Changes to a nanobody against ribosomal protein bS6

Our target is small ribosomal subunit protein bS6: MRPYEIMVILDPTLDERTVAPSLETFLNVVRKDGGSVEKVDIWGRRRLAYEIAKHAEGIYVVIDLKAEPATVSELDRQLSLNESVLRTKVMRTDKH

We start from this nanobody, numbered sequentially along its chain: EVQLVESGGGLVKPGGSLRLSCAASGRTDRIYDMAWFRQAPGKEREFVSAIIPFDEMVYADSVKGRFTISRDNAKNSLYLQMNSLRAEDTAVYYCAAARKVSPEFRPEDYDYWGQGTLVTVSS

Predicted structure:
Amino acid sequence: MRPYEIMVILDPTLDERTVAPSLETFLNVVRKDGGSVEKVDIWGRRRLAYEIAKHAEGIYVVIDLKAEPATVSELDRQLSLNESVLRTKVMRTDKH
Amino acid sequence: EVQLVESGGGLVKPGGSLRLSCAASGRTDRIYDMAWFRQAPGKEREFVSAIIPFDEMVYADSVKGRFTISRDNAKNSLYLQMNSLRAEDTAVYYCAAARKVSPEFRPEDYDYWGQGTLVTVSS
Repeated sequence: MRPYEIMVILDPTLDERTVAPSLETFLNVVRKDGGSVEKVDIWGRRRLAYEIAKHAEGIYVVIDLKAEPATVSELDRQLSLNESVLRTKVMRTDKH
Repeated sequence: EVQLVESGGGLVKPGGSLRLSCAASGRTDRIYDMAWFRQAPGKEREFVSAIIPFDEMVYADSVKGRFTISRDNAKNSLYLQMNSLRAEDTAVYYCAAARKVSPEFRPEDYDYWGQGTLVTVSS
């Protein structure tokens, strides 16, 4: 199990109160594979460097988790298929 | 617990170039927004440029096409390449960092600041 951080940018028209419940389906991929979700940090609406799907803003979510690399790749793949997910970025966080 | 140290300021003629550097140290793994600001005498601190997540660059309109922001993650360093300098670019330039992407790139959104480096553009 390795520590990962995933940044997800969501459609800004979503109700922020529904973001965490909506993500739980995706996060179960991690739990099913024996990983853990350490933190889900919802930053709210922030500017984007360029428009994505004609939006100048997005809802930023940062997820800290511990998982196998293959599990994280599958999570990223599933997130990328969702229409409400504008962008994802995966990082390993086990360096100084 | 994040320290930022700018360097590279100086005196330059209009049309000239300078490259500013900002060395970051301390706990930098949770910094998501790194930016340059500048402050001319008698004016408010104004946004110049930032690198935000996905290695995306944002520029103030006044510097687009002339300034280039970059970073070297191995050195924990942020850079500002300033070309085609003008008298109005004269200011103290500050490196800033934030633990979340700034909503509107305002000075109050940034958690850590360097001491500043003076850039003077004068004939």

Every structure here is a computed model of target and binder, and every outcome is a prediction rather than a measurement.

Our first design makes two changes in the binder's CDR2, M57->T and V58->F. The starting nanobody has no reliable placement on the target, so we cannot say what either residue touches. Carrying both changes, the binder is predicted to interact more weakly than the start, which remains our best so far, the incumbent. The variant's placement is also uncertain, so contacts offer no explanation.

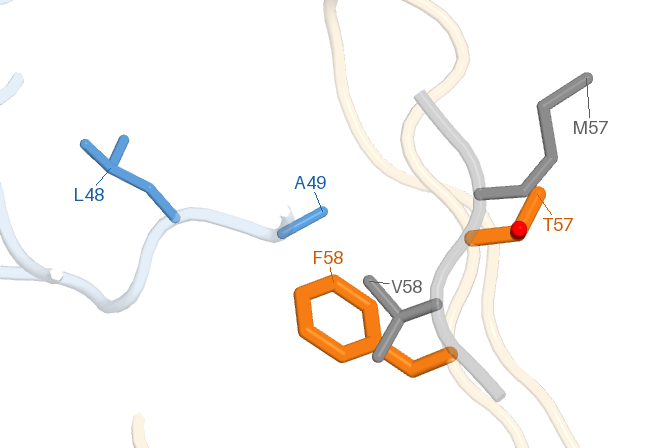
V58->F and M57->T near target L48 and A49, with old side chains in gray, new ones in orange and target residues in blue. Throughout, dashed lines are the polar contacts of just the one model drawn; the discussion ignores those that don't recur across predictions.

Next is K100->R in CDR3, where the lysine's partners are likewise unknown. Introduced into the binder, it lowers the predicted affinity. The charge is preserved, but without a trustworthy pose the cause stays open.

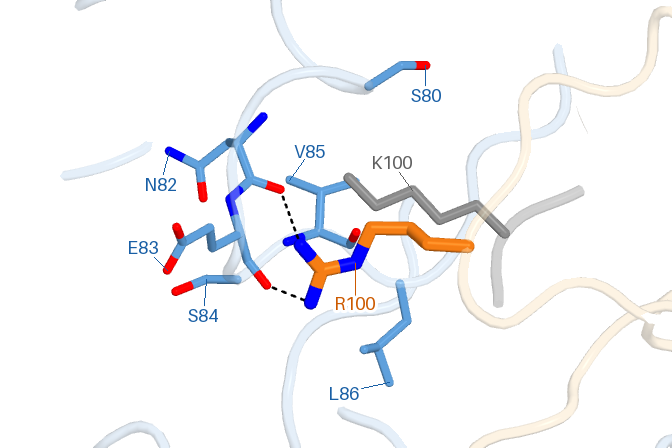
K100->R, with the old binder laid onto the new pose, near target S80 and N82 through L86.

Now take E56->D, which shortens a CDR2 glutamate with no assignable contacts. Think of it as a large upgrade to predicted binding, and our new incumbent. The binder now has a well-defined pose, with D56 lying against target A49 and Y50 and forming a salt bridge to R87. The shorter side chain probably holds its charge where the arginine can meet it.

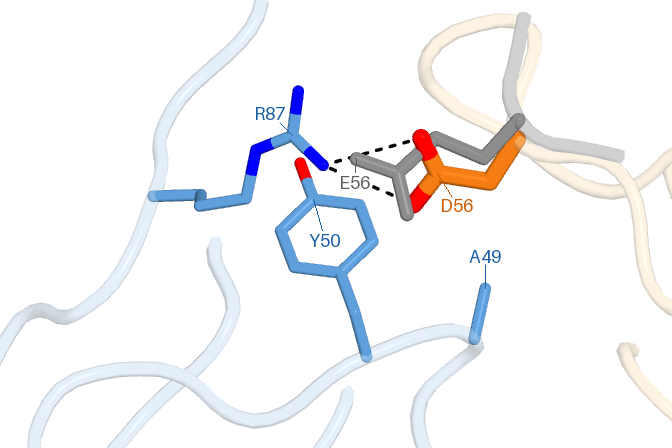
E56->D with target A49, Y50 and R87.

Keeping D56, we try P53->M and P103->D. The binder's P53 rests on target M7 and Y60, and its P103 on target R46. With this pair, the modelled interaction is far weaker than the incumbent's. The pose becomes uncertain. Both prolines may shape their loops, but we cannot divide the blame.

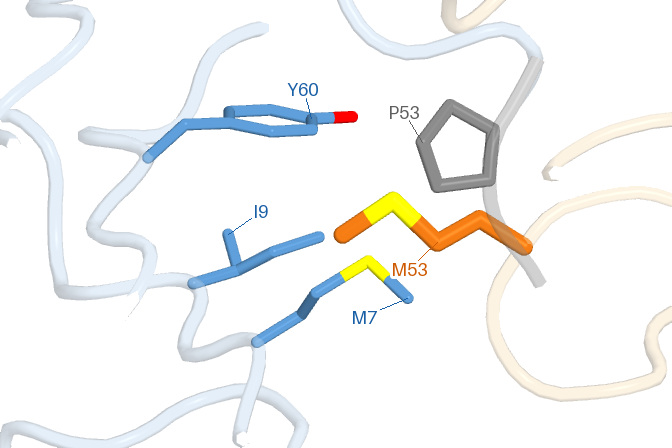
P53->M with target M7, I9 and Y60.

S102->A removes a hydroxyl from a CDR3 residue that only grazes target R46. The change improves predicted affinity, and we carry it forward. Alanine also just brushes R46, so contacts do not explain the gain. Perhaps it favors a loop shape that suits its neighbors.

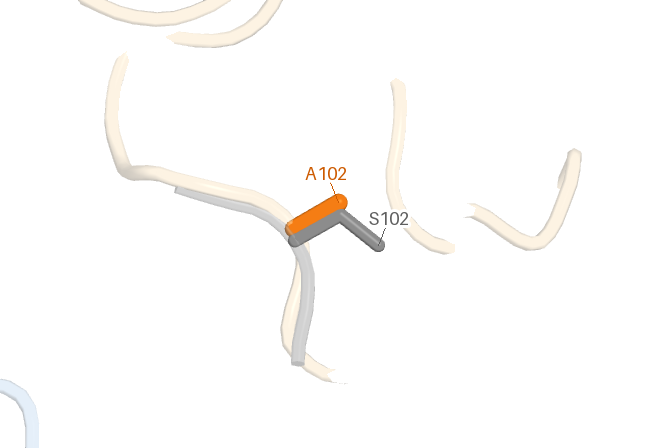
S102->A, with no target residue close enough to be drawn.

We turn to K100->M. In the incumbent, this lysine forms a salt bridge with target D41 and lies against W43. Count this as a downgrade to predicted binding. Methionine keeps the tryptophan contact but cannot pair with the aspartate, which likely accounts for the loss.

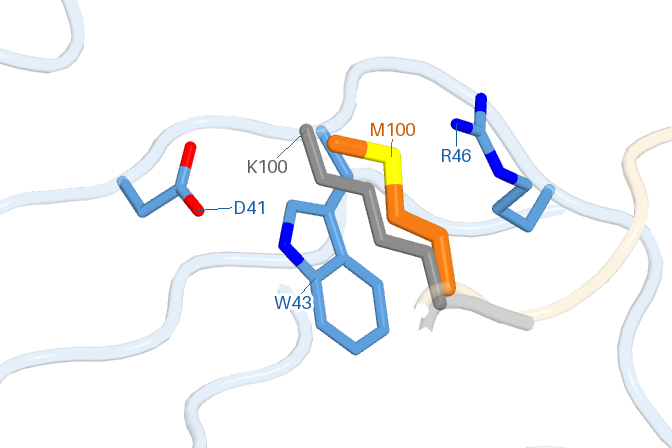
K100->M with target D41, W43 and R46.

The next design combines V101->D and P103->D. The binder's V101 nestles among target W43, R46 and Y60, with a backbone hydrogen bond to R46, which the proline also touches. Carrying both aspartates, the binder is expected to hold far more weakly than the incumbent. No dependable pose emerges. Putting charge against aromatic rings may be costly even beside an arginine, though neither change is tested alone.

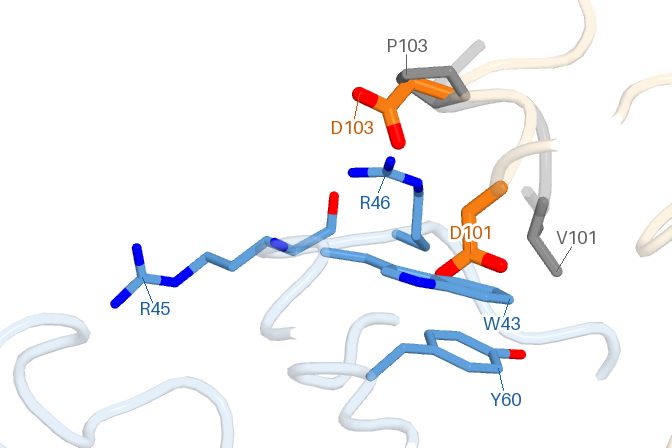
V101->D and P103->D, laid onto the earlier design's pose, with target W43, R45, R46 and Y60.

Consider F54->Y in CDR2, where the phenylalanine contacts target M7, I9, R87, T88 and K89. Adding the hydroxyl severely compromises predicted affinity. The binder's placement becomes doubtful, and one reading is that this patch on the target's strands poorly accommodates a longer ring system with a polar tip.

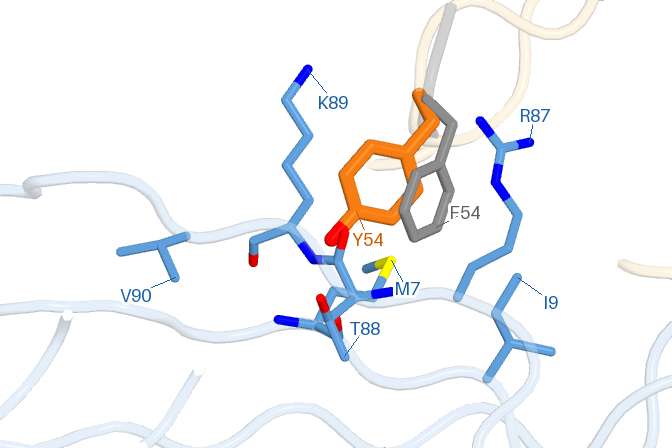
F54->Y, laid onto the earlier design's pose, with target M7, I9 and R87 through V90.

Next door, P53->S replaces the proline that sits against target M7. Think of this as a large downgrade to modelled binding. Again there is no reliable pose. Serine gives up both a nonpolar ring and a backbone restraint, and either could matter.

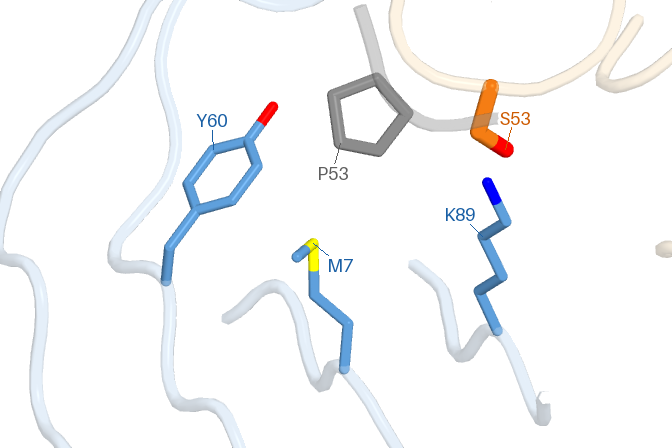
P53->S with target M7, Y60 and K89.

A102->P alters the binder alanine that skims target R46. With proline here, the computed interaction is weaker than the incumbent's. The light touch on R46 persists, but the binder's V101 loses contact with target Y60, suggesting that proline bends the loop and displaces its neighbor.

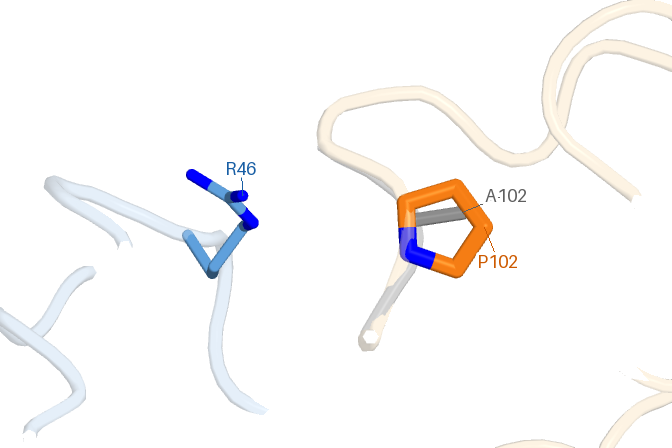
A102->P with target R46.

Now we pair D29->R in CDR1 with V58->M in CDR2. The aspartate has no consistent target partner, and the valine touches target A49. Together the changes improve predicted affinity, and both join the incumbent. R29 only grazes target T93, while M58 stretches along target R47, L48 and A49. That broader packing is a plausible reason, but we cannot separate it from the charge reversal.

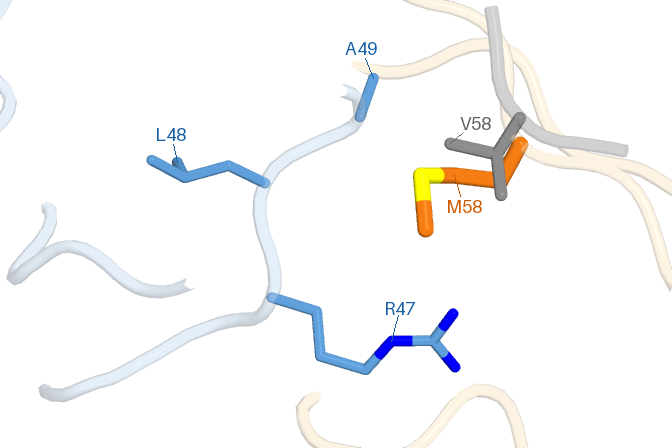
V58->M with target R47, L48 and A49.

On that background, A102->G removes the binder's methyl group at its glancing contact with target R46. Read this as a step down in predicted binding. Glycine still brushes R46, but binder V101 again parts from target Y60. Since flexible glycine and rigid proline share this effect, alanine probably helps by positioning the valine.

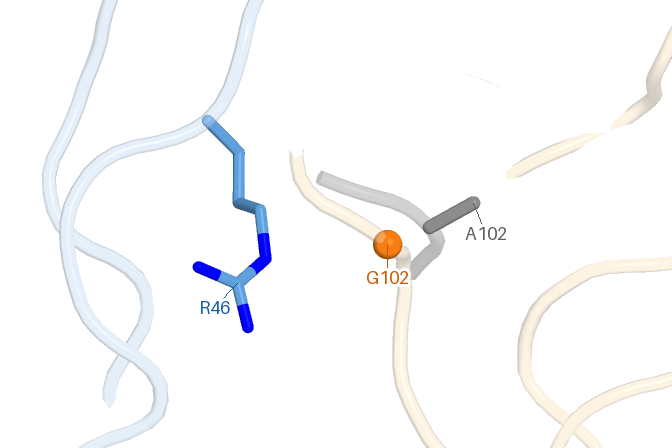
A102->G with target R46.

Next come D56->H and V101->W. The aspartate touches target A49 and pairs with R87, while the valine meets target W43, R46 and Y60. Carrying these changes, the binder forms a far weaker predicted interaction than the incumbent does. It can no longer be placed with confidence. A lost salt bridge, an oversized tryptophan or both could be responsible.

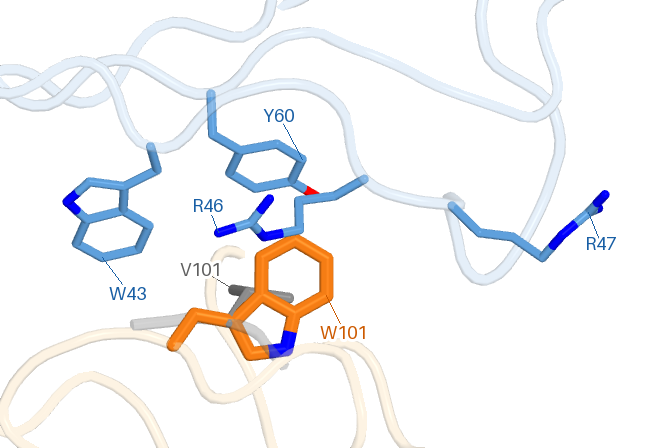
V101->W with target W43, R46, R47 and Y60.

F105->M changes a CDR3 residue in marginal contact with target R47. Introduced into the binder, it reduces computed affinity. Methionine makes the same faint contact, so the interface gives no clear explanation. The ring may instead support the binder's own loop.

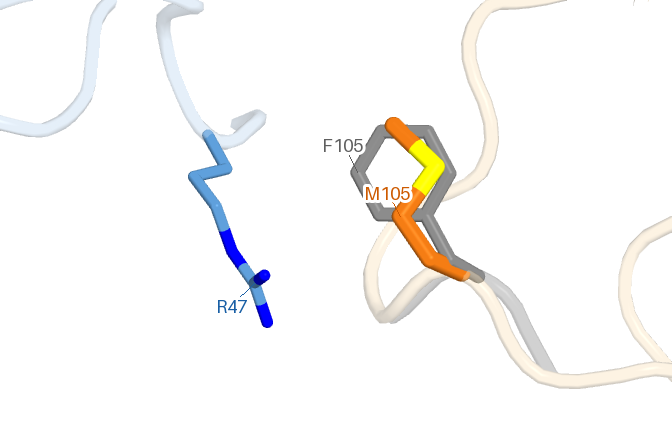
F105->M with target R47.

We revisit F54->Y, now with R29 and M58 in the binder. The phenylalanine still lies against target M7, I9, R87, T88 and K89. Think of it as a large predicted downgrade here too. This time we have a pose, in which tyrosine keeps those partners and adds hydrogen bonds to the backbone of target M7 and K89. Those bonds may fail to repay the cost of stripping water from the hydroxyl and fitting it in.

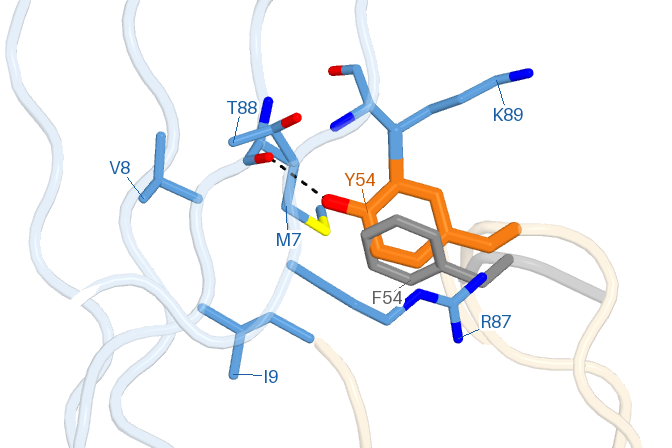
F54->Y with target M7, V8, I9, R87, T88 and K89.

In CDR1, Y32->K replaces a tyrosine that hydrogen bonds to target E5 and leans on E5, M7 and W43. With lysine, the binder is predicted to interact far more weakly than the incumbent. Its pose is unresolved. A positive charge might seem to suit the glutamate, but it probably cannot replace a ring that covers nonpolar surface while presenting a hydroxyl.

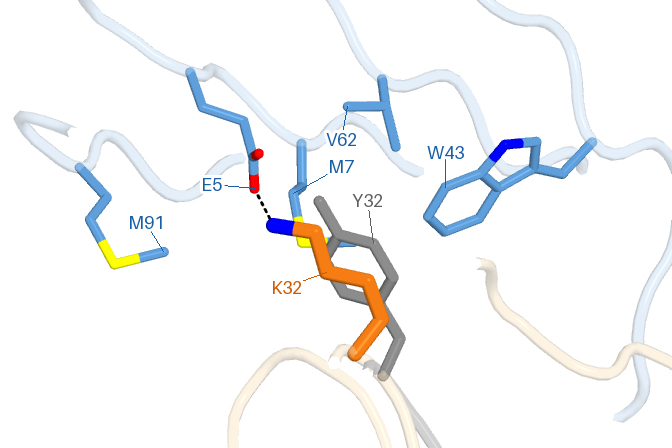
Y32->K with target E5, M7, W43, V62 and M91.

M58->Y exchanges the binder methionine that runs along target R47, L48 and A49. This change sharply lowers predicted affinity. Tyrosine retains only the R47 contact, so a flexible chain seems to follow this stretch better than a rigid ring.

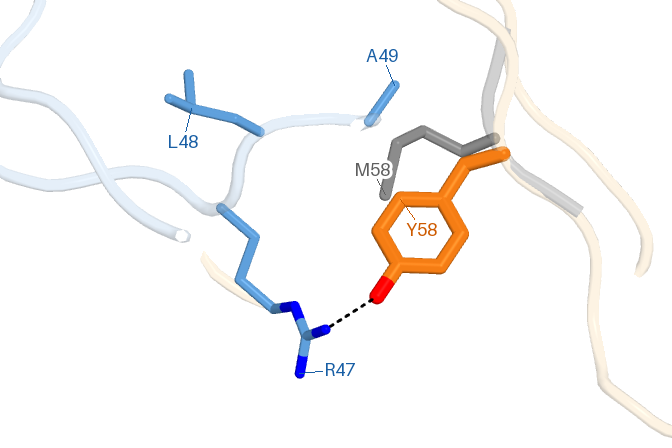
M58->Y with target R47, L48 and A49.

The best design overall carries D29->R, E56->D, V58->M and S102->A. It has a confidently modelled interface and is predicted to bind far better than the start: EVQLVESGGGLVKPGGSLRLSCAASGRTRRIYDMAWFRQAPGKEREFVSAIIPFDDMMYADSVKGRFTISRDNAKNSLYLQMNSLRAEDTAVYYCAAARKVAPEFRPEDYDYWGQGTLVTVSS

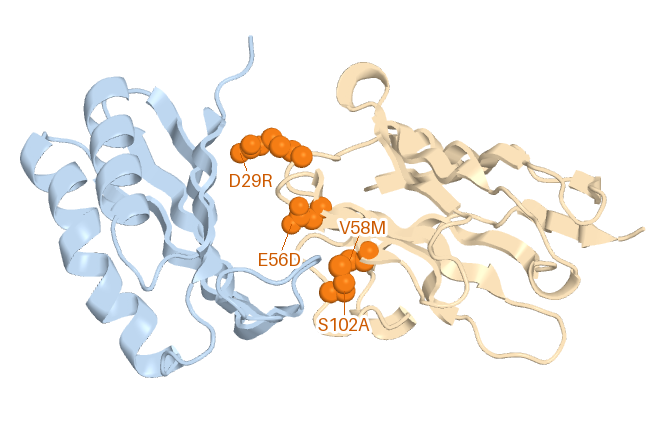
The whole final complex, with the target in pale blue, the binder in pale orange and side chains that differ from the start as orange spheres.

So what does this target want from a binder? The predictions favor closely fitted nonpolar side chains on its strands: binder F54 against target M7, I9 and R87 through K89, binder P53 against target M7 and Y60, and binder V101 among target W43, R46 and Y60. Beside them, binder P103 rests on target R46, and a flexible methionine at binder position 58 follows target R47 through A49.

Around that core, the favored design matches the target's charges. A short acid at binder position 56 meets target R87, binder K100 pairs with target D41, and binder R30, never varied here, pairs with target E5 and D64. Binder Y32 supplies both aromatic packing and a hydrogen bond to target E5. The predictions also prefer alanine at binder position 102 and phenylalanine at 105, although these hardly reach the target.

They argue against giving the binder tyrosine at 54 or 58, serine at 53, lysine at 32, the longer glutamate at 56, methionine or arginine at 100, or glycine or proline at 102. Aspartate at 101 or 103 and tryptophan at 101 also look unfavorable, though that evidence comes only from paired changes.